A methionine near the C-terminus of the target, a DUF2190 family protein from Alphaproteobacteria, lies at the heart of this site, amid hydrophobic strand residues with arginines around the rim. The binder is a helical minibinder of 90 residues. Every structure and binding effect here is predicted from computer-generated interfaces, not measured.

Target sequence: MKNFVQPGDSITLPAPSAVTSGDIVTVGALVGVAATDAETGEGMALATRGVFDLPKGAEVFTVGDVVEASGGAVTALDTGTRVGIVVAAAASGETTARVMLG

Starting binder: SEEELERIERIMEKFPHEVSRMNRVVADIIMKGKKISEKERREKMRELRSIAEEMKGNPEDMRFVVEFFAKILEAKGLKGIAEELRRLAQ

Predicted starting complex, target first:
């Protein structure tokens, strides 16, 4: 039996730092996209499912690349917390990658 | 394509848990790549089958989601696993 607390597509929890809507936020093993602005310790709404355009640096992504967050941007998954799968190609000159969270 | 992503988003409104779980399993498979053991591959395929069964109330949406993820697996060079996944929608 699953222990249900609330739907997993958006959850409310204390912000670990000051966040702005659209920020990639990691809390332990949980990762999502802030749906609200919040100060440290205030409740923030965190989206944990969906497709989002997330910041990227100069990395080239192809469909199926699995990413983590580093410095507020997505990068190829190595040792960090998985953010999701890239679902559209992103050239080095593009500033965002389209990622399905999960 | 943009049209495909829009349809996936609409399907996620109806089947948010199922699509999210399939995404997670597919990401696990991608991270293992060709190093995936036969035992682990069978376990992941059983999980994918279970998720697809949860969507059987709307088989057209289920087929679309399955094809969406199969294309992702093919893009990562995992054609055999992609074909196994497609068979779940047949």
């Amino acid at each position: 039996m699953k222990n249900f607390v609330q739907p997993g597509d958006s959850i409310t929890l204390p912000a670990p730092s000051a966040v702005t809507s659209g920020d990639i936020v990691t809390v332990g093993a949980l990762v999502g996209v802030a749906a609200t602005d919040a100060e440290t310790g205030e409740g923030m709404a965190l989206a944990t499912r969906g497709v989002f355009d997330l910041p990227k640096g100069a990395e080239v992504f192809t469909v199926g690349d699995v990413v983590e967050a580093s410095g507020g941007a997505v990068t190829a998954l190595d040792t960090g917390t998985r953010v999701g799968i890239v679902v559209a190609a992103a050239a080095s000159g593009e500033t965002t990658a389209r990622v399905m969270l999960g | 394509s943009e049209e495909e992503l829009e349809r996936i988003e609409r399907i996620m409104e109806k089947f948010p848990h199922e699509v999210s779980r399939m995404n997670r399993v597919v990401a696990d498979i991608i991270m293992k790549g060709k190093k995936i053991s036969e035992k682990e591959r069978r376990e992941k395929m059983r999980e994918l089958r279970s998720i697809a069964e949860e969507m059987k109330g709307n088989p057209e949406d289920m087929r679309f989601v399955v094809e969406f993820f199969a294309k992702i697996l093919e893009a990562k060079g995992l054609k055999g696993i992609a074909e196994e996944l497609r068979r779940l929608a047949q």

At the outset, binder helix 2 runs across the target's R49, M100, I85, R82 and V66. Helix 4 covers the target's V63, V87 and M100, while helix 1 reaches its R98 and V51. Each round is compared with the parent, meaning the best design so far.

Problem: Tell me if making I72L and K76E together in binder helix 4 compromises binding.

Solution: Yes, predicted binding is severely compromised. In the parent, I72 rests on target V63, while K76 lies against target G64 and forms a salt bridge with target D65. The variant cannot be placed reliably, so its contacts are unknown. Glutamate may be repelled by D65, but its effect cannot be separated from the leucine's. Neither change is kept.

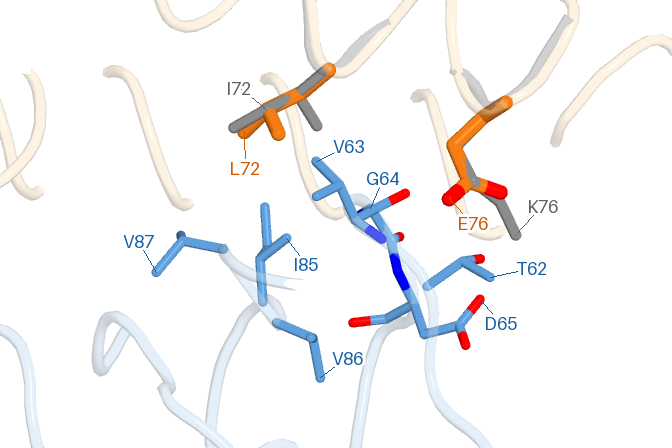
I72L and K76E overlaid on the parent's pose near target V63, G64 and D65, with old side chains gray, new ones orange and target residues blue. Only one of the repeated predictions is pictured each time, with dashes for its possible hydrogen bonds; only those that persist from model to model count as bonds in the text.

Problem: With M31N in helix 2, would the binder hold the target more firmly?

Solution: No, far less firmly, according to the prediction. Methionine nestles against target V66 and L77, whereas asparagine only grazes L77. The shorter, polar side chain probably lacks the reach to cover this hydrophobic patch. The parent stands.

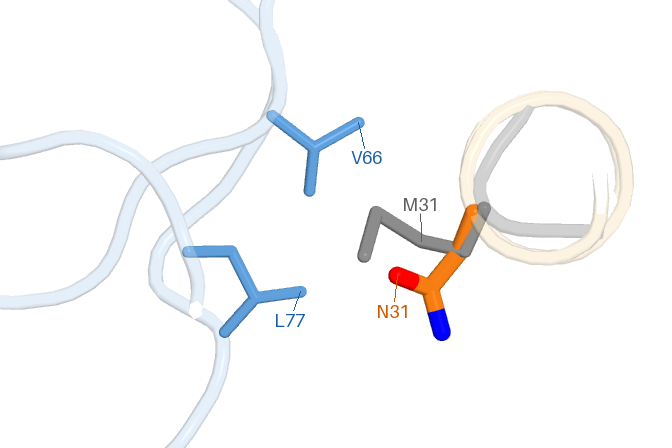
M31N beside target V66 and L77.

Problem: If I30L is made in helix 2, would you call the result a stronger or weaker binder?

Solution: Neither; its computed binding is comparable to before. Leucine keeps isoleucine's contacts with target G64 and V66 and also meets target I85. The two hydrophobic isomers seem to serve equally well, so an added contact need not be a gain. I30 stays.

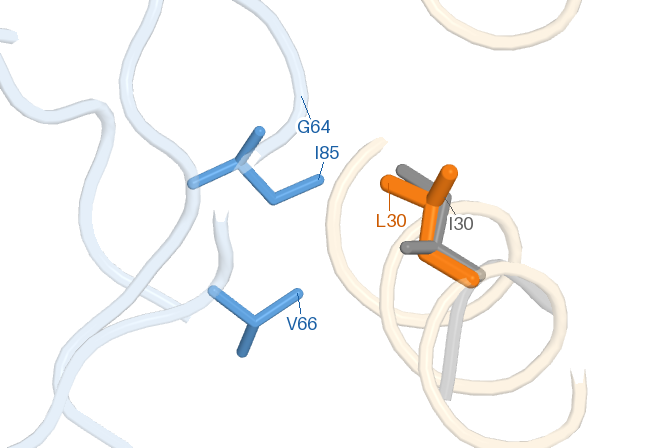
I30L with target G64, V66 and I85.

Problem: Suppose E9D in helix 1 and I72M in helix 4 are introduced. What happens to binding?

Solution: It is expected to weaken greatly. The shorter aspartate nearly loses the contact that E9 makes with target V51. Methionine spreads beyond target V63 to G64, I85 and V87, but binder V26 comes off I85 and binder A75 comes off V63. The longer side chain may displace its neighbours, though either change could be responsible. Both are dropped.

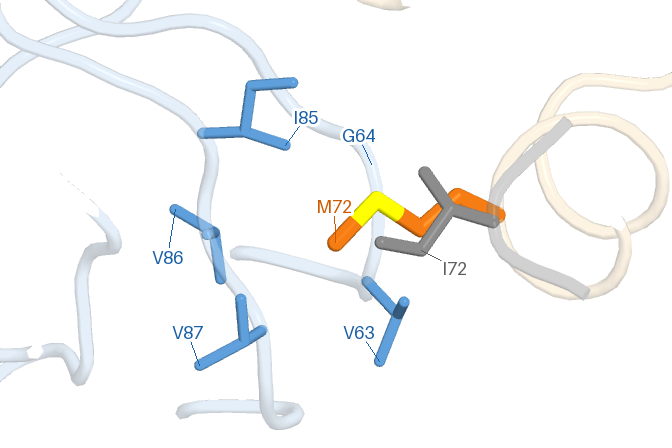
I72M among target V63, G64, I85 and V87.

Problem: Would the N23K variant, altered in mid-helix 2, be a stronger or a weaker candidate for binding?

Solution: Much weaker, the prediction suggests. N23 sits against target I85 and M100 and hydrogen-bonds to the backbone of target M100 and L101. Lysine touches all of these and target G102, but makes none of those hydrogen bonds, and binder V26 loses I85. Placing a charge here while leaving backbone groups unpartnered is probably costly. N23 remains.

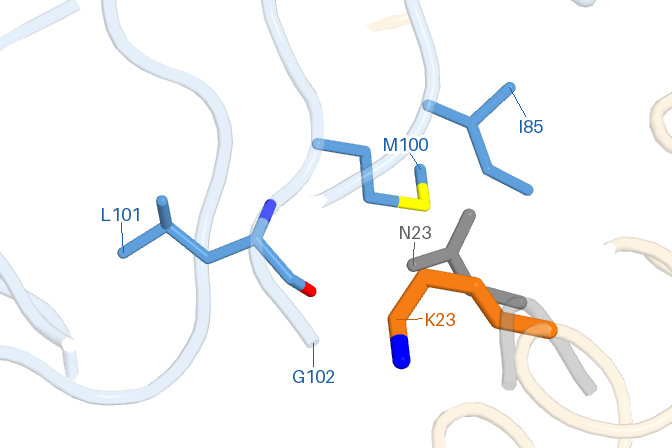
N23K next to target I85, M100, L101 and G102.

Problem: If you try F68N in helix 4, what outcome for binding do you anticipate?

Solution: A steep predicted decline. The parent's phenyl ring lies over target V87 and M100, and the variant has no dependable placement. A small amide presumably cannot replace the ring's broad hydrophobic surface. The parent keeps F68.

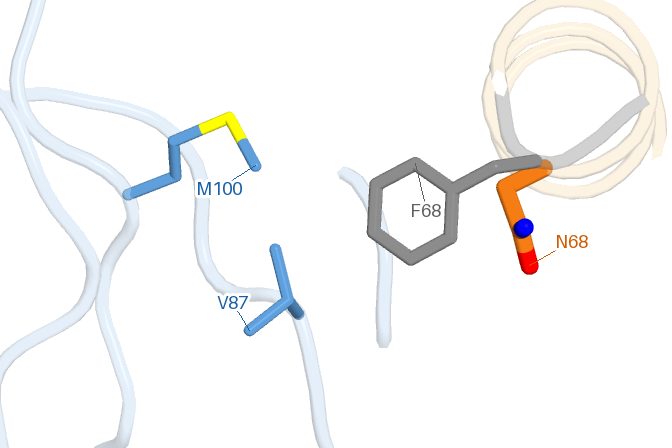
F68N superimposed on the parent's pose, with target V87 and M100.

Problem: Tell me if I8K, in helix 1, compromises binding.

Solution: Yes, modelled binding suffers badly, and the change is discarded. I8 only brushes target M100, yet with lysine the binder's position becomes uncertain. So slight a contact does not explain the loss. Perhaps isoleucine supports the binder's own fold, or a charge is unwelcome near the hydrophobic centre.

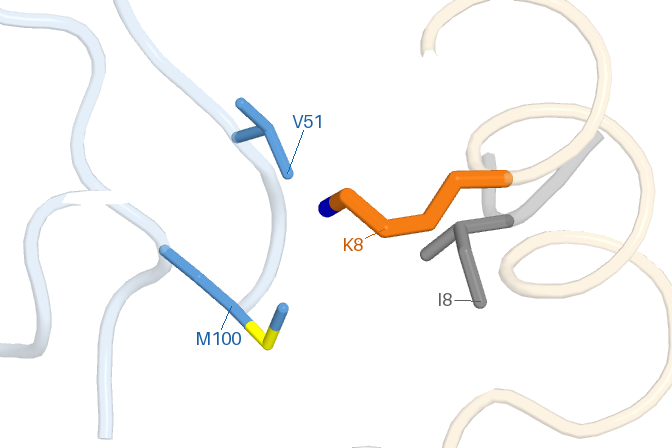
I8K near target V51 and M100.

Problem: With F68R and F69L in helix 4, would the binder grip the target more firmly?

Solution: No, its predicted grip is far looser. Both parent rings press on target M100, and F68 also covers target V87. No trustworthy arrangement emerges for the variant. Losing aromatic cover is a plausible cause, in line with F68N, but the share due to F69L is unknown. Both phenylalanines stay.

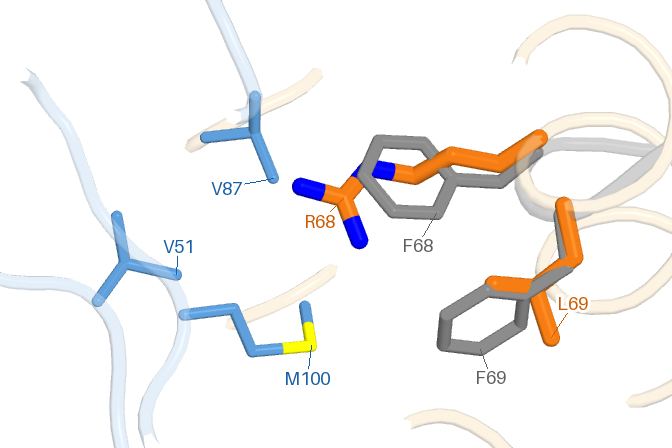
F68R and F69L laid onto the parent's pose by target V51, V87 and M100.

Problem: If D28W is made in helix 2, is the result a stronger or weaker binder?

Solution: Weaker, as computed. D28 forms a salt bridge with target R82, which tryptophan merely skims, and binder N23 loses its hydrogen bond to the target M100 backbone. Tryptophan can stack against arginine, but here an opposite charge appears more useful than bulk. D28 is retained.

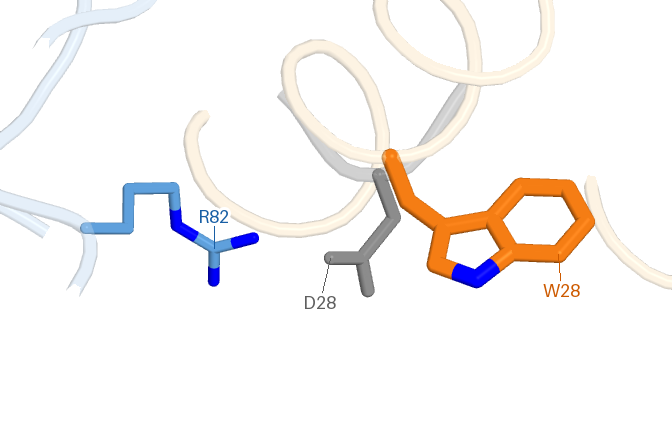
D28W alongside target R82.

Problem: Suppose helix 2 receives both N23F and V26Y. What happens to binding?

Solution: It is predicted to fall sharply. In the parent, both residues touch target I85, and N23 also bonds to the target backbone. The variant's contacts cannot be read with confidence. Two large rings may crowd the interface, and phenylalanine has no side-chain group for those hydrogen bonds, but neither change is tested alone. The pair is set aside.

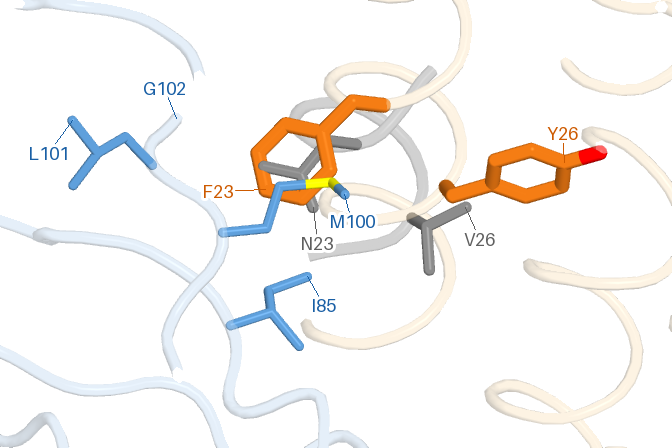
N23F and V26Y with target I85, M100, L101 and G102.

Problem: Would a variant with L5E and M12F in helix 1 be a stronger or a weaker candidate?

Solution: Far weaker, by prediction. L5 leans on target V87 and R98, and glutamate trades that packing for a salt bridge to R98, while binder E2 loses its own bridge to that arginine. Phenylalanine adds target R49 to methionine's contact with target G50, but binder P16 leaves R49 and binder V26 leaves target I85. The new contacts seem to come at the expense of existing ones. Neither change carries forward.

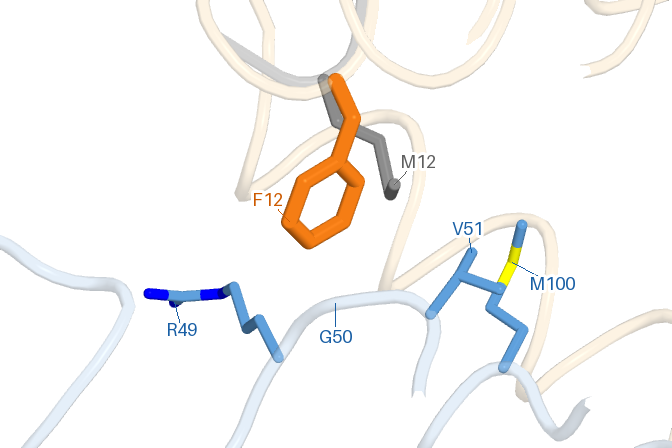
M12F near target R49, G50, V51 and M100.

Problem: If you try P16Y in helix 2 with K76S in helix 4, what do you anticipate?

Solution: A large decline in computed binding, with no well-defined complex. In the parent, P16 sits against target R49, and K76 engages target G64 and D65. Serine may be too short to reach D65, and replacing a compact proline with tyrosine may disturb the start of the helix. The round cannot tell these apart, and the parent stands.

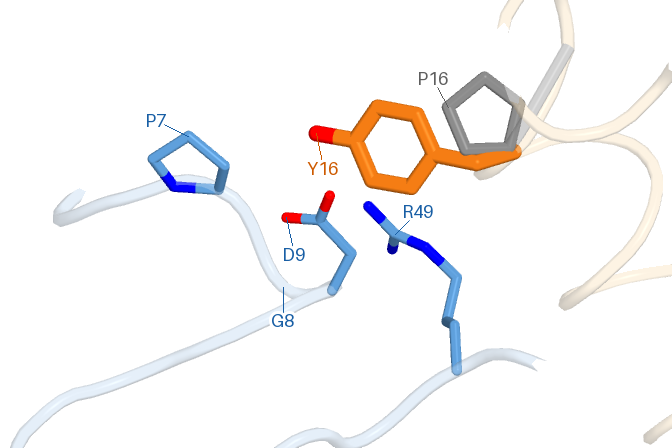
P16Y overlaid on the parent's pose, with target P7, G8, D9 and R49.

Problem: Tell me if M31E in helix 2, together with K76Q in helix 4, compromises binding.

Solution: It doesn't; predicted binding strengthens. Glutamate gives up methionine's contact with target V66, but still reaches target L77 and adds a salt bridge to target R82. Glutamine stays against target G64 and replaces lysine's salt bridge with hydrogen bonds to target D65 and the target V63 backbone. Binder P16 slips off target R49. Both new side chains seem long enough to pack while their tips find polar partners, though neither earns the credit alone. This variant becomes the parent.

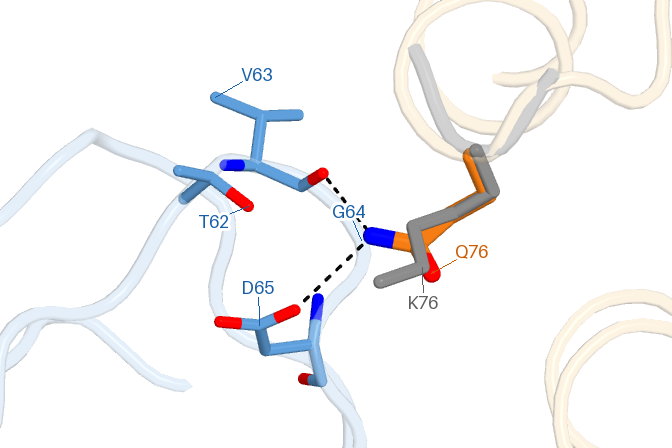
K76Q beside target T62, V63, G64 and D65.

Problem: With H17D near the start of helix 2, would the binder hold on more firmly?

Solution: Yes, more firmly in the model. Histidine hardly meets target R49, whereas aspartate forms a salt bridge with it. A full negative charge likely turns a marginal position into a useful partner for this loop arginine. H17D joins M31E and K76Q in the new parent.

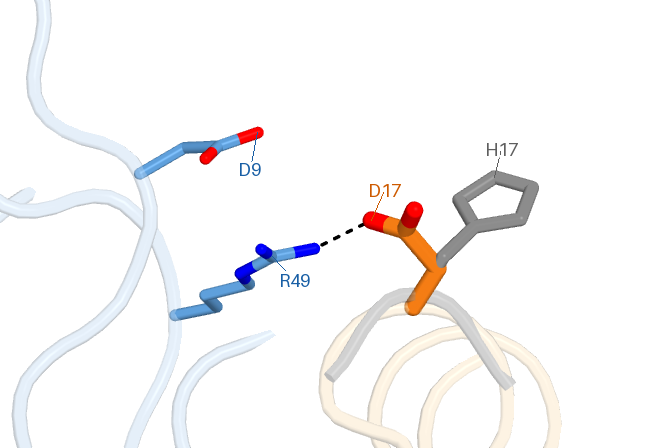
H17D with target D9 and R49.

Problem: If N23H in helix 2 and V65A in helix 4 are made, would you call the binder stronger or weaker?

Solution: Weaker, as modelled. In this parent, N23 contacts target I85 and M100 and bonds to the target L101 backbone. Histidine keeps these, extends its packing to target L101 and G102, and adds backbone hydrogen bonds to M100 and G102. Binder position 65 has no lasting target contact as valine or alanine. The contacts do not explain the decline, though alanine might loosen the binder's internal packing. Neither change is adopted.

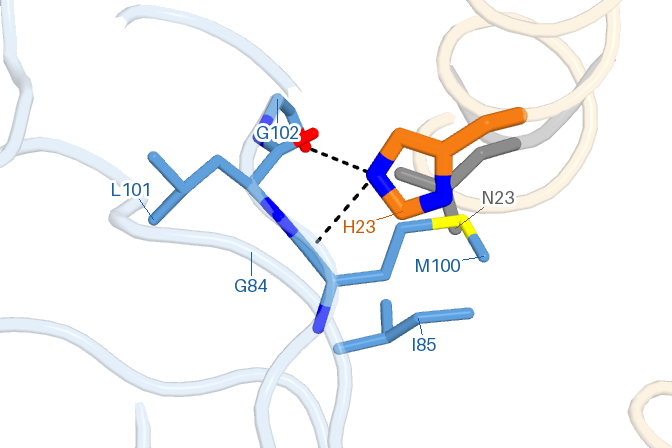
N23H among target I85, M100, L101 and G102.

Problem: Suppose E31D is introduced into helix 2. What happens to binding?

Solution: It is expected to weaken. Glutamate lies against target L77 and pairs with target R82, while aspartate, one methylene shorter, scarcely reaches either. The charge is unchanged, so length is the likely cause, as with M31N. E31 stays.

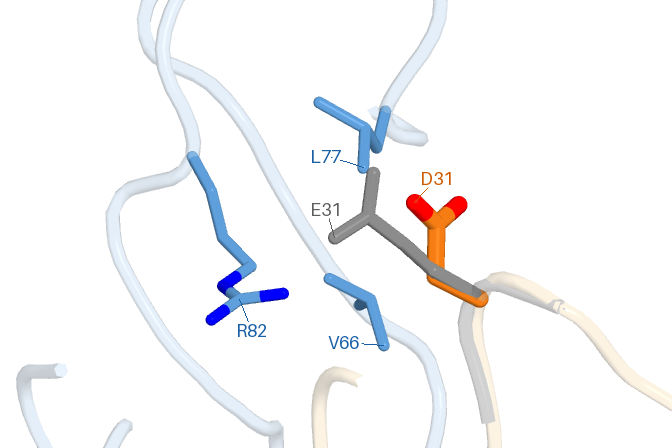
E31D near target V66, L77 and R82.

Problem: Would N23H combined with K71Q in helix 4 give a stronger or a weaker candidate?

Solution: Neither; it is predicted to be about equivalent. Histidine again adds packing and backbone hydrogen bonds along target M100 to G102, and the backbone of binder P16 gains a hydrogen bond to target R49. Neither lysine nor glutamine at binder position 71 steadily touches the target. Histidine thus looks tolerated, which points to V65A as the earlier liability, although N23H is never tested alone. The parent is unchanged.

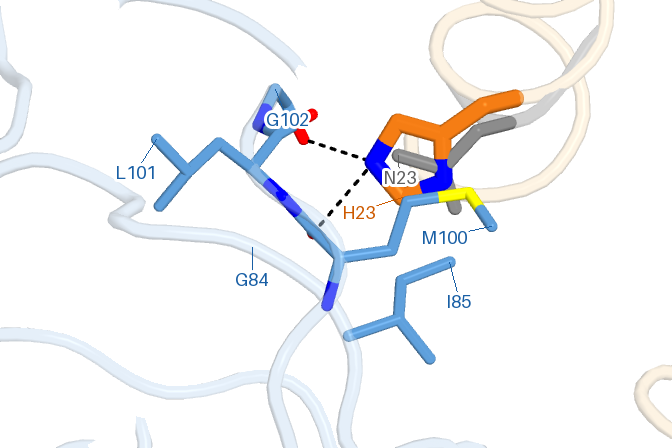
N23H with target G84, I85, M100, L101 and G102.

Problem: If you try G80E in helix 5, what outcome do you anticipate?

Solution: Essentially no change in predicted binding. Neither glycine nor glutamate makes persistent contact with the target, so the added charge presumably has no partner there. G80 remains.

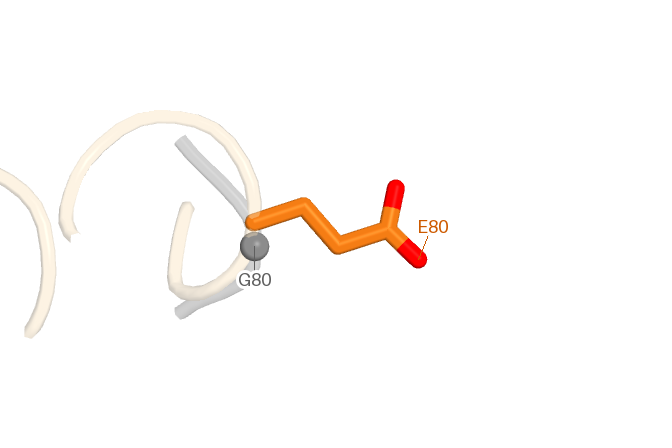
G80E, with no target residue close enough to be drawn.

The best design overall carries H17D, M31E and K76Q. It is predicted to bind better than the starting design, and its interface is modelled with confidence.

Final binder: SEEELERIERIMEKFPDEVSRMNRVVADIIEKGKKISEKERREKMRELRSIAEEMKGNPEDMRFVVEFFAKILEAQGLKGIAEELRRLAQ

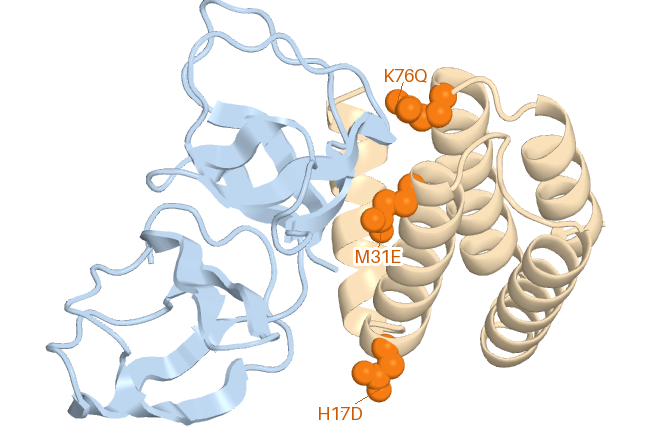
The whole final complex, with the target pale blue, the binder pale orange and the side chains that differ from the start as orange spheres.

The predictions favor a binder that covers the target's M100, I85 and V87 with hydrophobic side chains. F68 has the most direct support, and it is accompanied by binder L5, V19, V26, A27 and F69, with I72 and A75 over target V63. Binder position 30 accepts isoleucine or leucine. Within this patch, position 23 appears to need a side chain that hydrogen-bonds to the target's C-terminal backbone, either asparagine or possibly histidine.

Around the rim, the predictions favor acids that reach the target's arginines: binder D17 for R49, and D28 with the longer E31 for R82, while E2 pairs with R98. Glutamine at binder position 76, tested only alongside E31, fits the target's V63 to D65 stretch. They disfavor short polar side chains at binder position 31, lysine at 8 or 23, tryptophan at 28, loss of the ring at 68, and combinations that win new contacts while dislodging neighbouring ones.